# Reading a minibinder interface, mutant by mutant

The target is 2-amino-4-hydroxy-6-hydroxymethyldihydropteridine diphosphokinase from Halanaerobium: MKSVYLGLGSNIEPKVEYLKKAVEKLAAEPEIILEKTSSLYLTKAYGYQDQADFINAVVYLKTSLTPEKLLKTVLKIESDLGRVRNQKWGPRTIDIDILFYNKLEYQSQDLIIPHPEIKKRAFVLIPLIEVAADKLFIEDVSIKKWLQKLDYDQDEIKFYDEFPNINSNKK

The starting binder has 65 residues in three helices: SEQEALLAEARRILGAGIREIKDGKFTDEDMDEIEAEMDAIFDRATGDHQDEADDLFHNLRKQFR

Modelled complex:
């Protein structure tokens, strides 16, 4: 079984319900064992945006899926939960990113592991540290040190709530 | 088919984008250029091929956000 960290985000109401449903679908997969969820974090949309704020979280799970099969699984879950179709390139109701897959460094034509943007994003690092502490490294620098180095506005991301209880049908 | 050729073109464009992201060479301007190319593909695609083009471009955007 491989240790996997996924980033989750939604800015389309009902945000928390979409996050909950995404984790329920992940946990229902026969080759996935859900281990831990982070708290929910509110990430403000700053600047020139008409966008709603995000609710973000990180999930820790174990899987026997290969990186490419895991990508297909998460893309299917995003598609099943729907997307906004009133705009070309409209957002999904839920975004699921593969952050880490064991300590693998991996590249294919459709996937990069570790996710290339982790070290630049407080809304990833903060919930990721909650579930992984300082066990994870990017370029030999711990994720805690990446967060310490990151120049971000601490009002930009705040604790929102505990992750809701998950209804899982493993059988 | 004409529709499968559109998707093959999309995959070539987006695969090149993934390589540039990995190499640390990818910029917001590169994303704007790819979006313009994908706009043209999307407008010529129909039905399920439009949905697939949207999924392909979404996957690139996931790697650069």
């Amino acid at each position: 079984m491989k240790s996997v960290y996924l980033g989750l985000g939604s800015n389309i109401e009902p945000k928390v319900e979409y996050l909950k449903k995404a984790v329920e679908k992940l946990a229902a997969e026969p080759e996935i064992i859900l281990e831990k969820t982070s708290s929910l974090y509110l990430t403000k949309a700053y600047g020139y945006q008409d966008q709603a704020d995000f609710i973000n979280a990180v999930v820790y799970l174990k899987t026997s899926l290969t990186p490419e099969k895991l990508l297909k699984t998460v893309l299917k879950i995003e598609s099943d939960l729907g997307r906004v179709r009133n705009q070309k390139w409209g957002p999904r109701t839920i975004d699921i990113d593969i952050l880490f897959y064991n300590k693998l460094e991996y590249q294919s034509q459709d996937l990069i592991i570790p996710h290339p943007e982790i070290k630049k994003r407080a809304f990833v690092l903060i919930p990721l540290i909650e579930v992984a502490a300082d066990k994870l490294f990017i370029e030999d620098v711990s994720i805690k040190k990446w967060l310490q180095k990151l120049d971000y506005d601490q009002d930009e991301i705040k604790f929102y709530d505990e992750f809701p209880n998950i209804n899982s049908n493993k059988k | 088919s004409e529709q499968e050729a559109l998707l093959a073109e999309a995959r070539r464009i987006l695969g090149a984008g993934i390589r540039e992201i990995k190499d640390g060479k990818f910029t917001d301007e590169d994303m704007d250029e790819i979006e313009a190319e994908m706009d043209a593909i999307f407008d010529r695609a129909t039905g399920d091929h439009q949905d697939e083009a949207d999924d392909l471009f979404h996957n690139l955007r996931k790697q650069f956000r």

On the target, the site comprises a basic loop (R83, R85, K88, R92) surrounding W89, an acidic patch (E78, D95, D97), and a stretch from Q107 to P116 that offers nonpolar surface. All structures and outcomes here are computed, so a change in binding is a prediction rather than a measurement.

Each mutant is made from the template, the best design so far, and compared with it. Target residues are labelled as such; all others are the binder's.

## The nonpolar stretch and the acidic patch

Q: I18 in helix 1 rests on target Q109, D110 and I112, while Q63 in helix 3 hydrogen-bonds to the target's I112 backbone. What does I18→M/Q63→F do?

A: It comes out ahead in the prediction and becomes the template. M18 additionally reaches target L111, and F63 lies against target H115 and P116, its backbone bonding to target R121. Burying more nonpolar surface probably helps, though either mutation could be responsible.

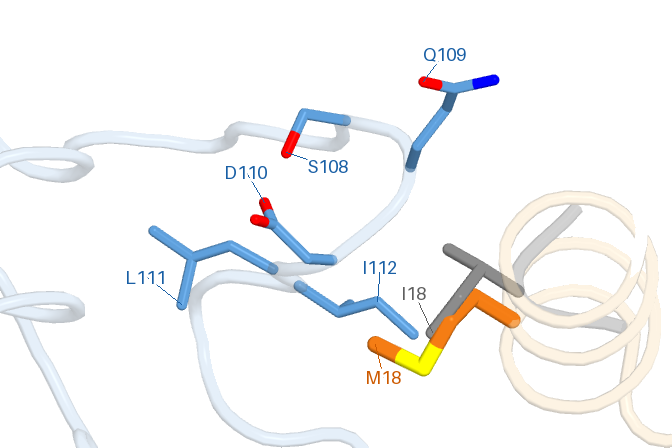
I18→M beside target Q109 to I112, with the old side chain gray, the new one orange and target residues blue. Here and below, any dashes link polar atoms that lie close in one sampled model; the text counts only contacts that most of the models share.

Q: G15 in helix 1 grazes target Q109. K62 in helix 3 forms salt bridges with target E78 and D97 and bonds to the target's I96 backbone. How does G15→T/K62→L fare?

A: It is a much poorer predicted binder. T15 still only grazes the target, while L62 loses the lysine's interactions and makes a backbone hydrogen bond to target H115. The acidic patch likely needs a positive partner.

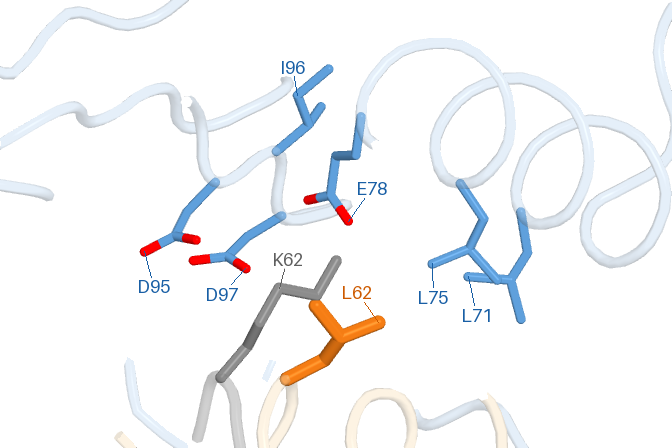
K62→L with target E78, D95, I96 and D97.

Q: Nearby N59 touches target L75 and bonds to the target's D110 backbone. What if it changes along with that lysine, in N59→H/K62→S?

A: The mutant falls behind in the prediction. H59 preserves the asparagine's contacts, but S62 makes no salt bridges, again suggesting that the missing charge matters.

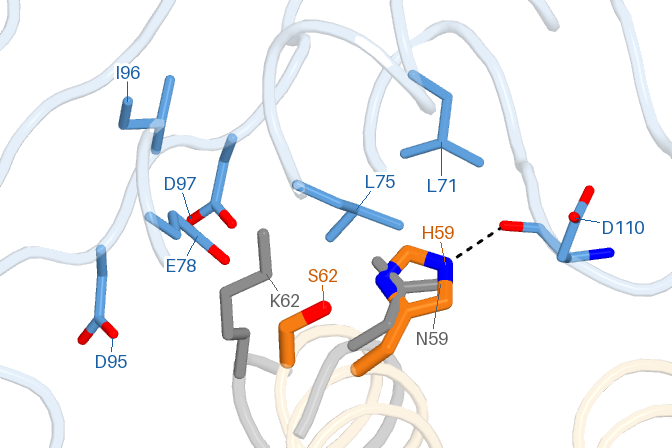
N59→H/K62→S with target L75, E78, D97 and D110.

## Around the target's tryptophan and along the rim

Q: E35 in helix 2 lies against target W89, which A53 in helix 3 just brushes. What follows from E35→M/A53→L?

A: The pair is predicted to be helpful and is carried forward. The contacts stay the same, so they do not explain the gain; less polar surroundings may suit the tryptophan ring.

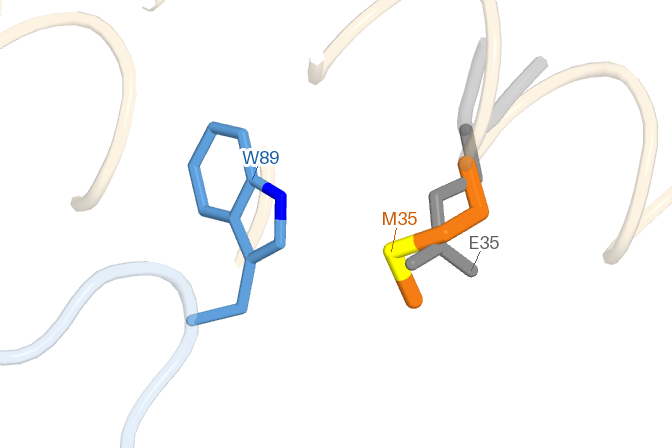
E35→M beside target W89.

Q: L53 brushes target W89, and F64, in the binder's tail, bonds through its backbone to target R92. What about L53→G/F64→H?

A: It comes out far behind in the prediction, with no reliable placement on the target and thus no contacts to interpret. Glycine may loosen helix 3, or losing these hydrophobic side chains may weaken the fold.

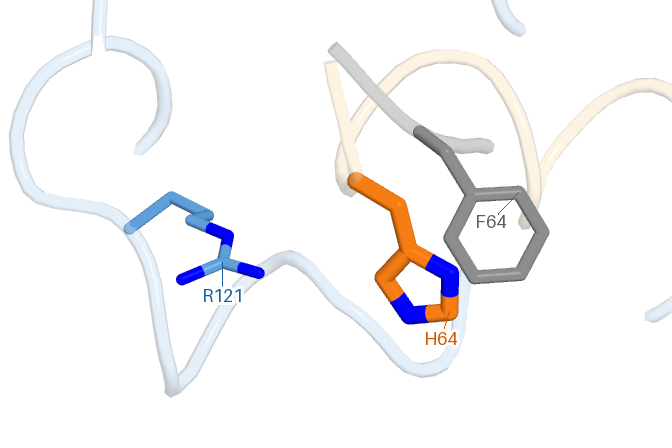
F64→H with target R121.

Q: G15 skims target Q109; E20 in helix 1 and L60 in helix 3 have no lasting contact with the target. How does G15→A/E20→A/L60→F compare?

A: This is a better predicted binder, and the new template. A15 settles against target Q109, while A20 and F60 stay off the interface. Elsewhere, I21 gains target P116 and F63 gains target L111. Helix-favoring alanines or better internal packing could contribute, but the effects cannot be separated.

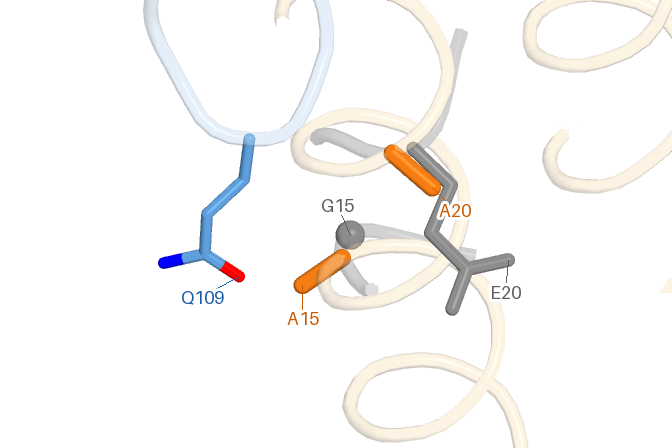
G15→A/E20→A with target Q109.

## The far end of helix 3

Q: H58 hydrogen-bonds to target E78 and leans on target R92. F63 covers target D110, L111, I112, H115 and P116. What does H58→R/F63→Q bring?

A: It is predicted to be very harmful. R58 bonds to the target's G90 backbone but puts positive charge beside target R92, and Q63 offers only a hydrogen bond to the target's I112 backbone. Repulsion and lost packing are both plausible costs.

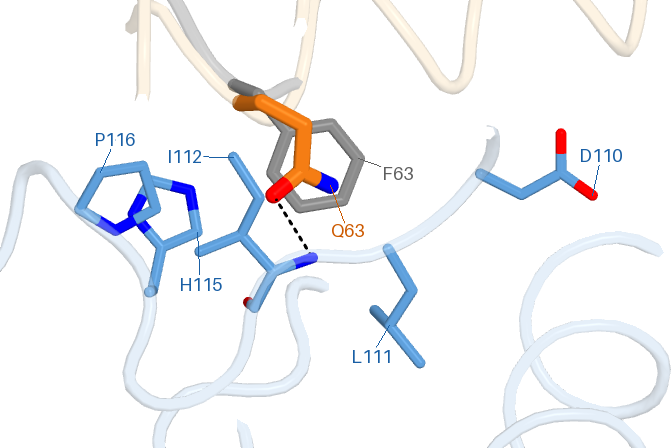
F63→Q with target L111, I112, H115 and P116.

Q: R61 bonds to the target's W89 backbone, and F63 covers the nonpolar stretch. Where does R61→K/F63→Q land?

A: Behind the template in the prediction. K61 hardly reaches target W89, and Q63 again trades broad packing for a hydrogen bond. The missing ring, shared with the previous mutant, is a likely cause.

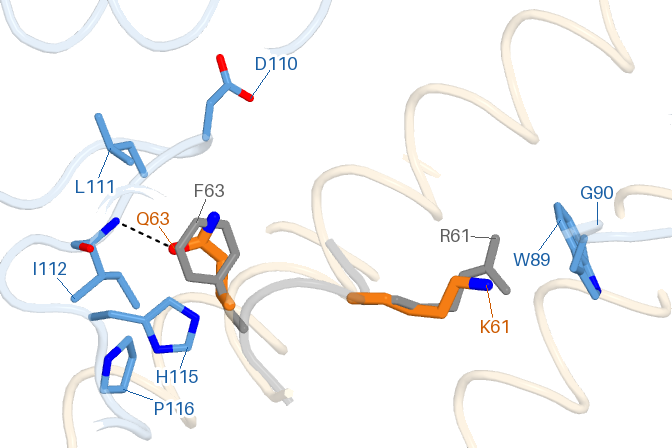
R61→K/F63→Q with target W89, I112, H115 and P116.

Q: A5 in helix 1 makes no regular target contact, whereas R61 has its bond to target W89. What happens with A5→E/R61→Q?

A: The pair is predicted to be harmless but no improvement, so the template stays. Neither new residue holds on to the target, which suggests that the arginine's hydrogen bond is dispensable.

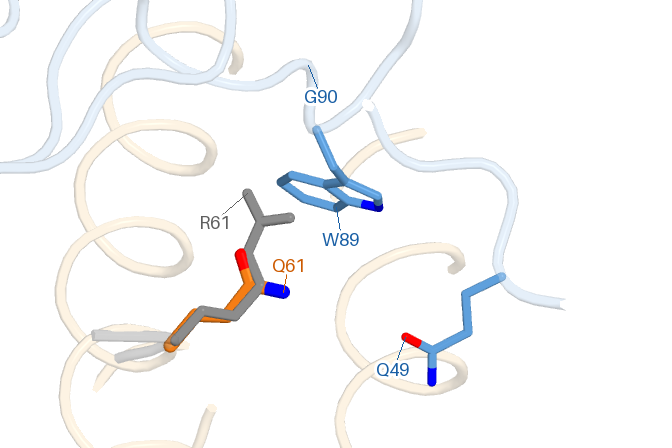
R61→Q with target Q49, W89 and G90.

## Helix 2 and the tail

Q: In helix 2, M31 rests on target Y48 and M35 on target W89. What is the effect of M31→T/M35→W?

A: The result is a far poorer predicted binder, and it sits differently on the target. T31 loses target Y48. W35 still meets target W89, but M38 loses its packing there and D39 its hydrogen bond. The bulky ring may crowd its neighbors, or M31 may be a needed support.

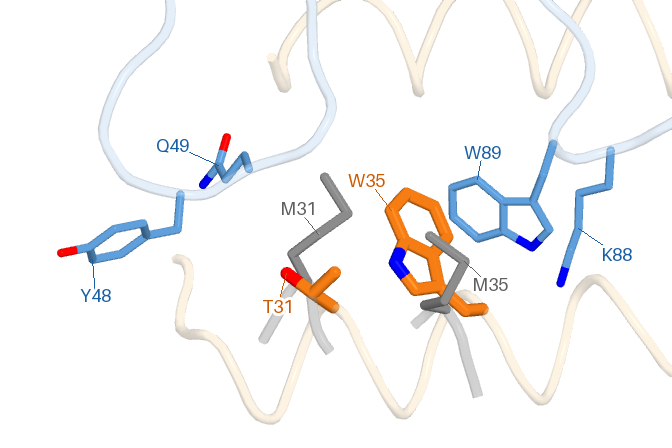
M31→T/M35→W with target Y48, K88 and W89.

Q: N59 contacts target L75 and D110, R61 bonds to target W89, and terminal R65 forms salt bridges with target D95 and D97. How does N59→F/R61→V/R65→Y do?

A: It falls far behind in the prediction, and its bound position is too uncertain to read. Replacing so many polar groups with hydrophobic ones may suit this charged surface poorly, but no single mutation can be blamed.

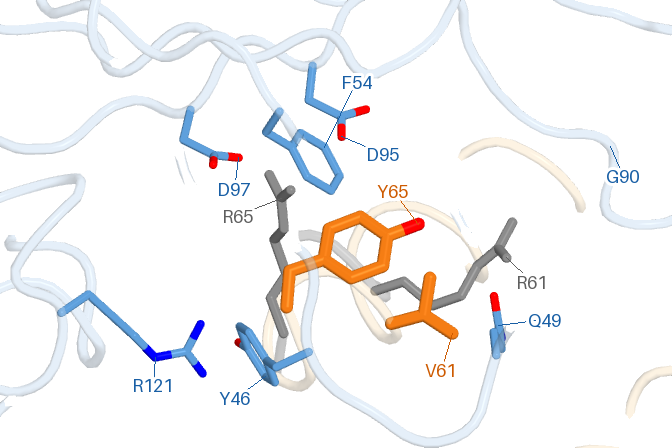
R61→V/R65→Y with target G90, D95, D97 and R121.

Q: D51, early in helix 3, pairs with target R85, and R65 with target D95 and D97. What comes of D51→E/R65→D?

A: The mutant comes out ahead in the prediction and takes over as template. E51 bridges to both target R83 and R85, while D65 gives up the arginine's salt bridges and merely grazes target E117 and R121. Glutamate's longer reach may supply the gain, and salt bridges from a flexible chain end may be worth little.

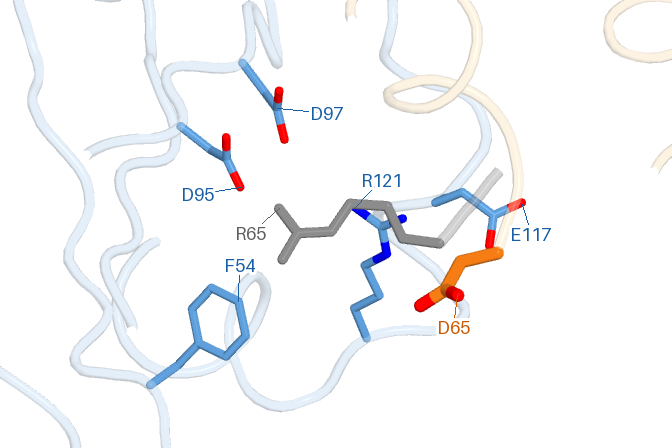
R65→D with target D95, D97, E117 and R121.

## From the nonpolar stretch to the basic loop

Q: M18 spans target Q109 to I112, K22 in helix 1 touches target Q107 and I112, and F63 covers target L111, I112, H115 and P116. What about M18→I/K22→R/F63→Q?

A: Together they are predicted to be strongly harmful. R22 gains a hydrogen bond to target Q107 but leaves target I112, I18 loses target L111, and Q63 lacks the ring's packing. Thinner nonpolar coverage is the probable reason.

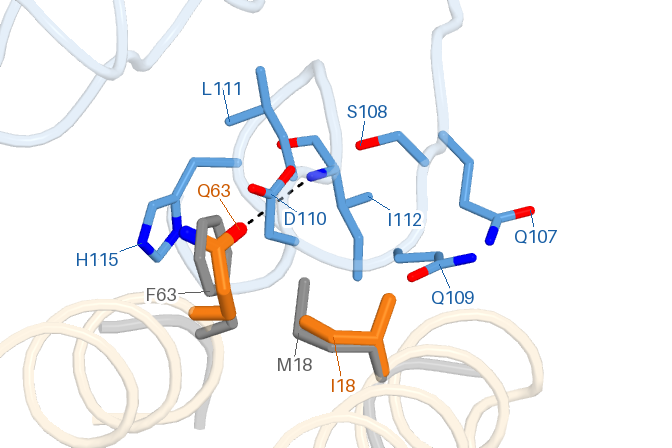
M18→I/F63→Q with target Q107 to I112 and H115.

Q: E51 pairs with target R83 and R85, and F57 in helix 3 lies on target W89. How does E51→K/F57→N turn out?

A: It is a poorer predicted binder. K51 brings like charge close to target R83, and N57 meets target W89 with a small polar group in place of a ring. Either could weaken predicted binding.

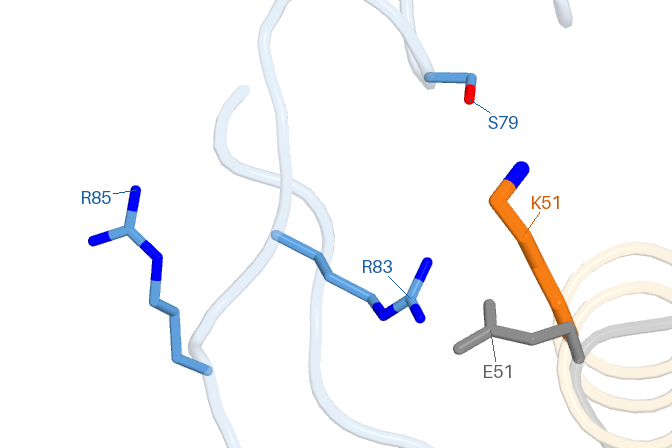
E51→K with target R83 and R85.

Q: Starting from those same salt bridges and that ring contact, what does E51→N/F57→D do?

A: This one comes out far behind in the prediction. N51 scarcely reaches the target arginines, D57 sits against target W89, and helix 1 loses some packing. Since neutral N51 should be less disruptive than K51, a charge against the tryptophan may explain the larger loss.

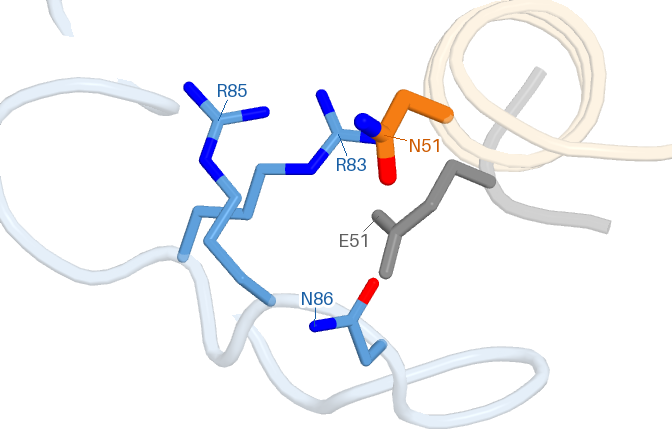
E51→N with target R83, R85 and N86.

Q: R19 in helix 1 lightly touches target Q107, while N59 meets target L75 and the target's D110 backbone. What is the outcome of R19→Q/N59→K?

A: The pair is predicted to be very harmful. Q19 leaves the interface, and K59 keeps target L75 while exchanging the backbone bond for a salt bridge with target D110. The contacts do not readily explain so large a loss, though lysine may fit this spot poorly.

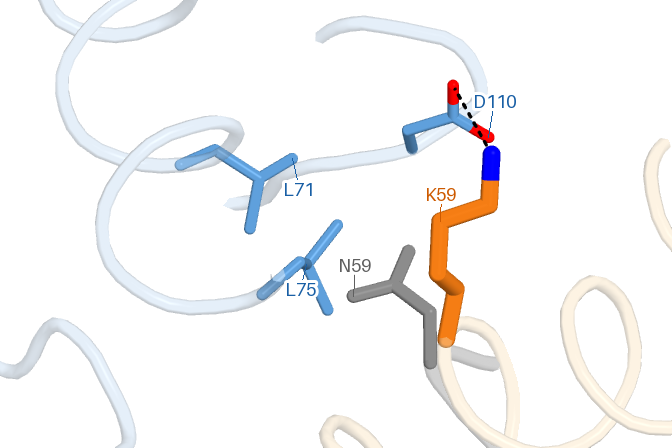
N59→K with target L71, L75 and D110.

## The whole interface

The best design is the template established by D51→E/R65→D: SEQEALLAEARRILAAGMRAIKDGKFTDEDMDEIMAEMDAIFDRATGDHQEELDDLFHNFRKFFD

It carries G15→A/I18→M/E20→A/E35→M/D51→E/A53→L/L60→F/Q63→F/R65→D and is a far better predicted binder than the start, with a confidently modelled interface.

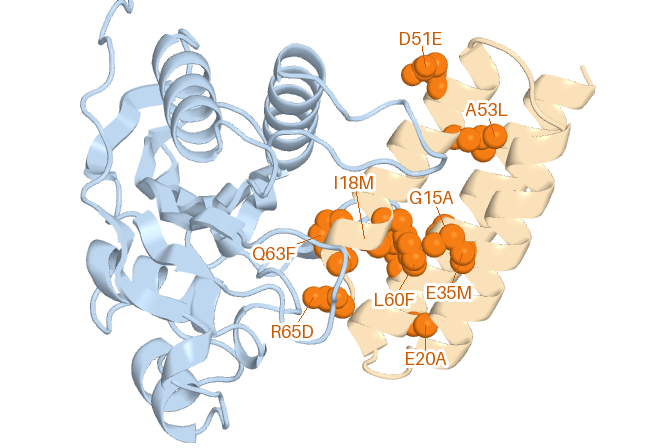
The final complex, with the target pale blue, the binder pale orange and side chains that differ from the start as orange spheres.

Every mutant combines mutations, so preferences at single positions remain inferences. Against the target's nonpolar stretch, the predictions favor hydrophobic coverage from M18 and F63, alongside A15, I21 and K22. Around target W89 they favor aromatic F57 and nonpolar M35 and L53, with M38 and F42, never mutated here, adding packing.

They also favor matched charges: positive K62 at the acidic patch, and acidic E51 at the basic loop, where the unmutated D39, D43, D54 and D55 also form salt bridges. Between these regions, polar H58 and N59 provide hydrogen bonds. Arginine appears optional at 61 and 65.

The predictions argue against removing the charge at 62 or the acid at 51, polar replacements at 57 or 63, long positive side chains at 58 or 59, glycine at 53 together with histidine at 64, and a smaller residue at 31 together with a bulkier one at 35.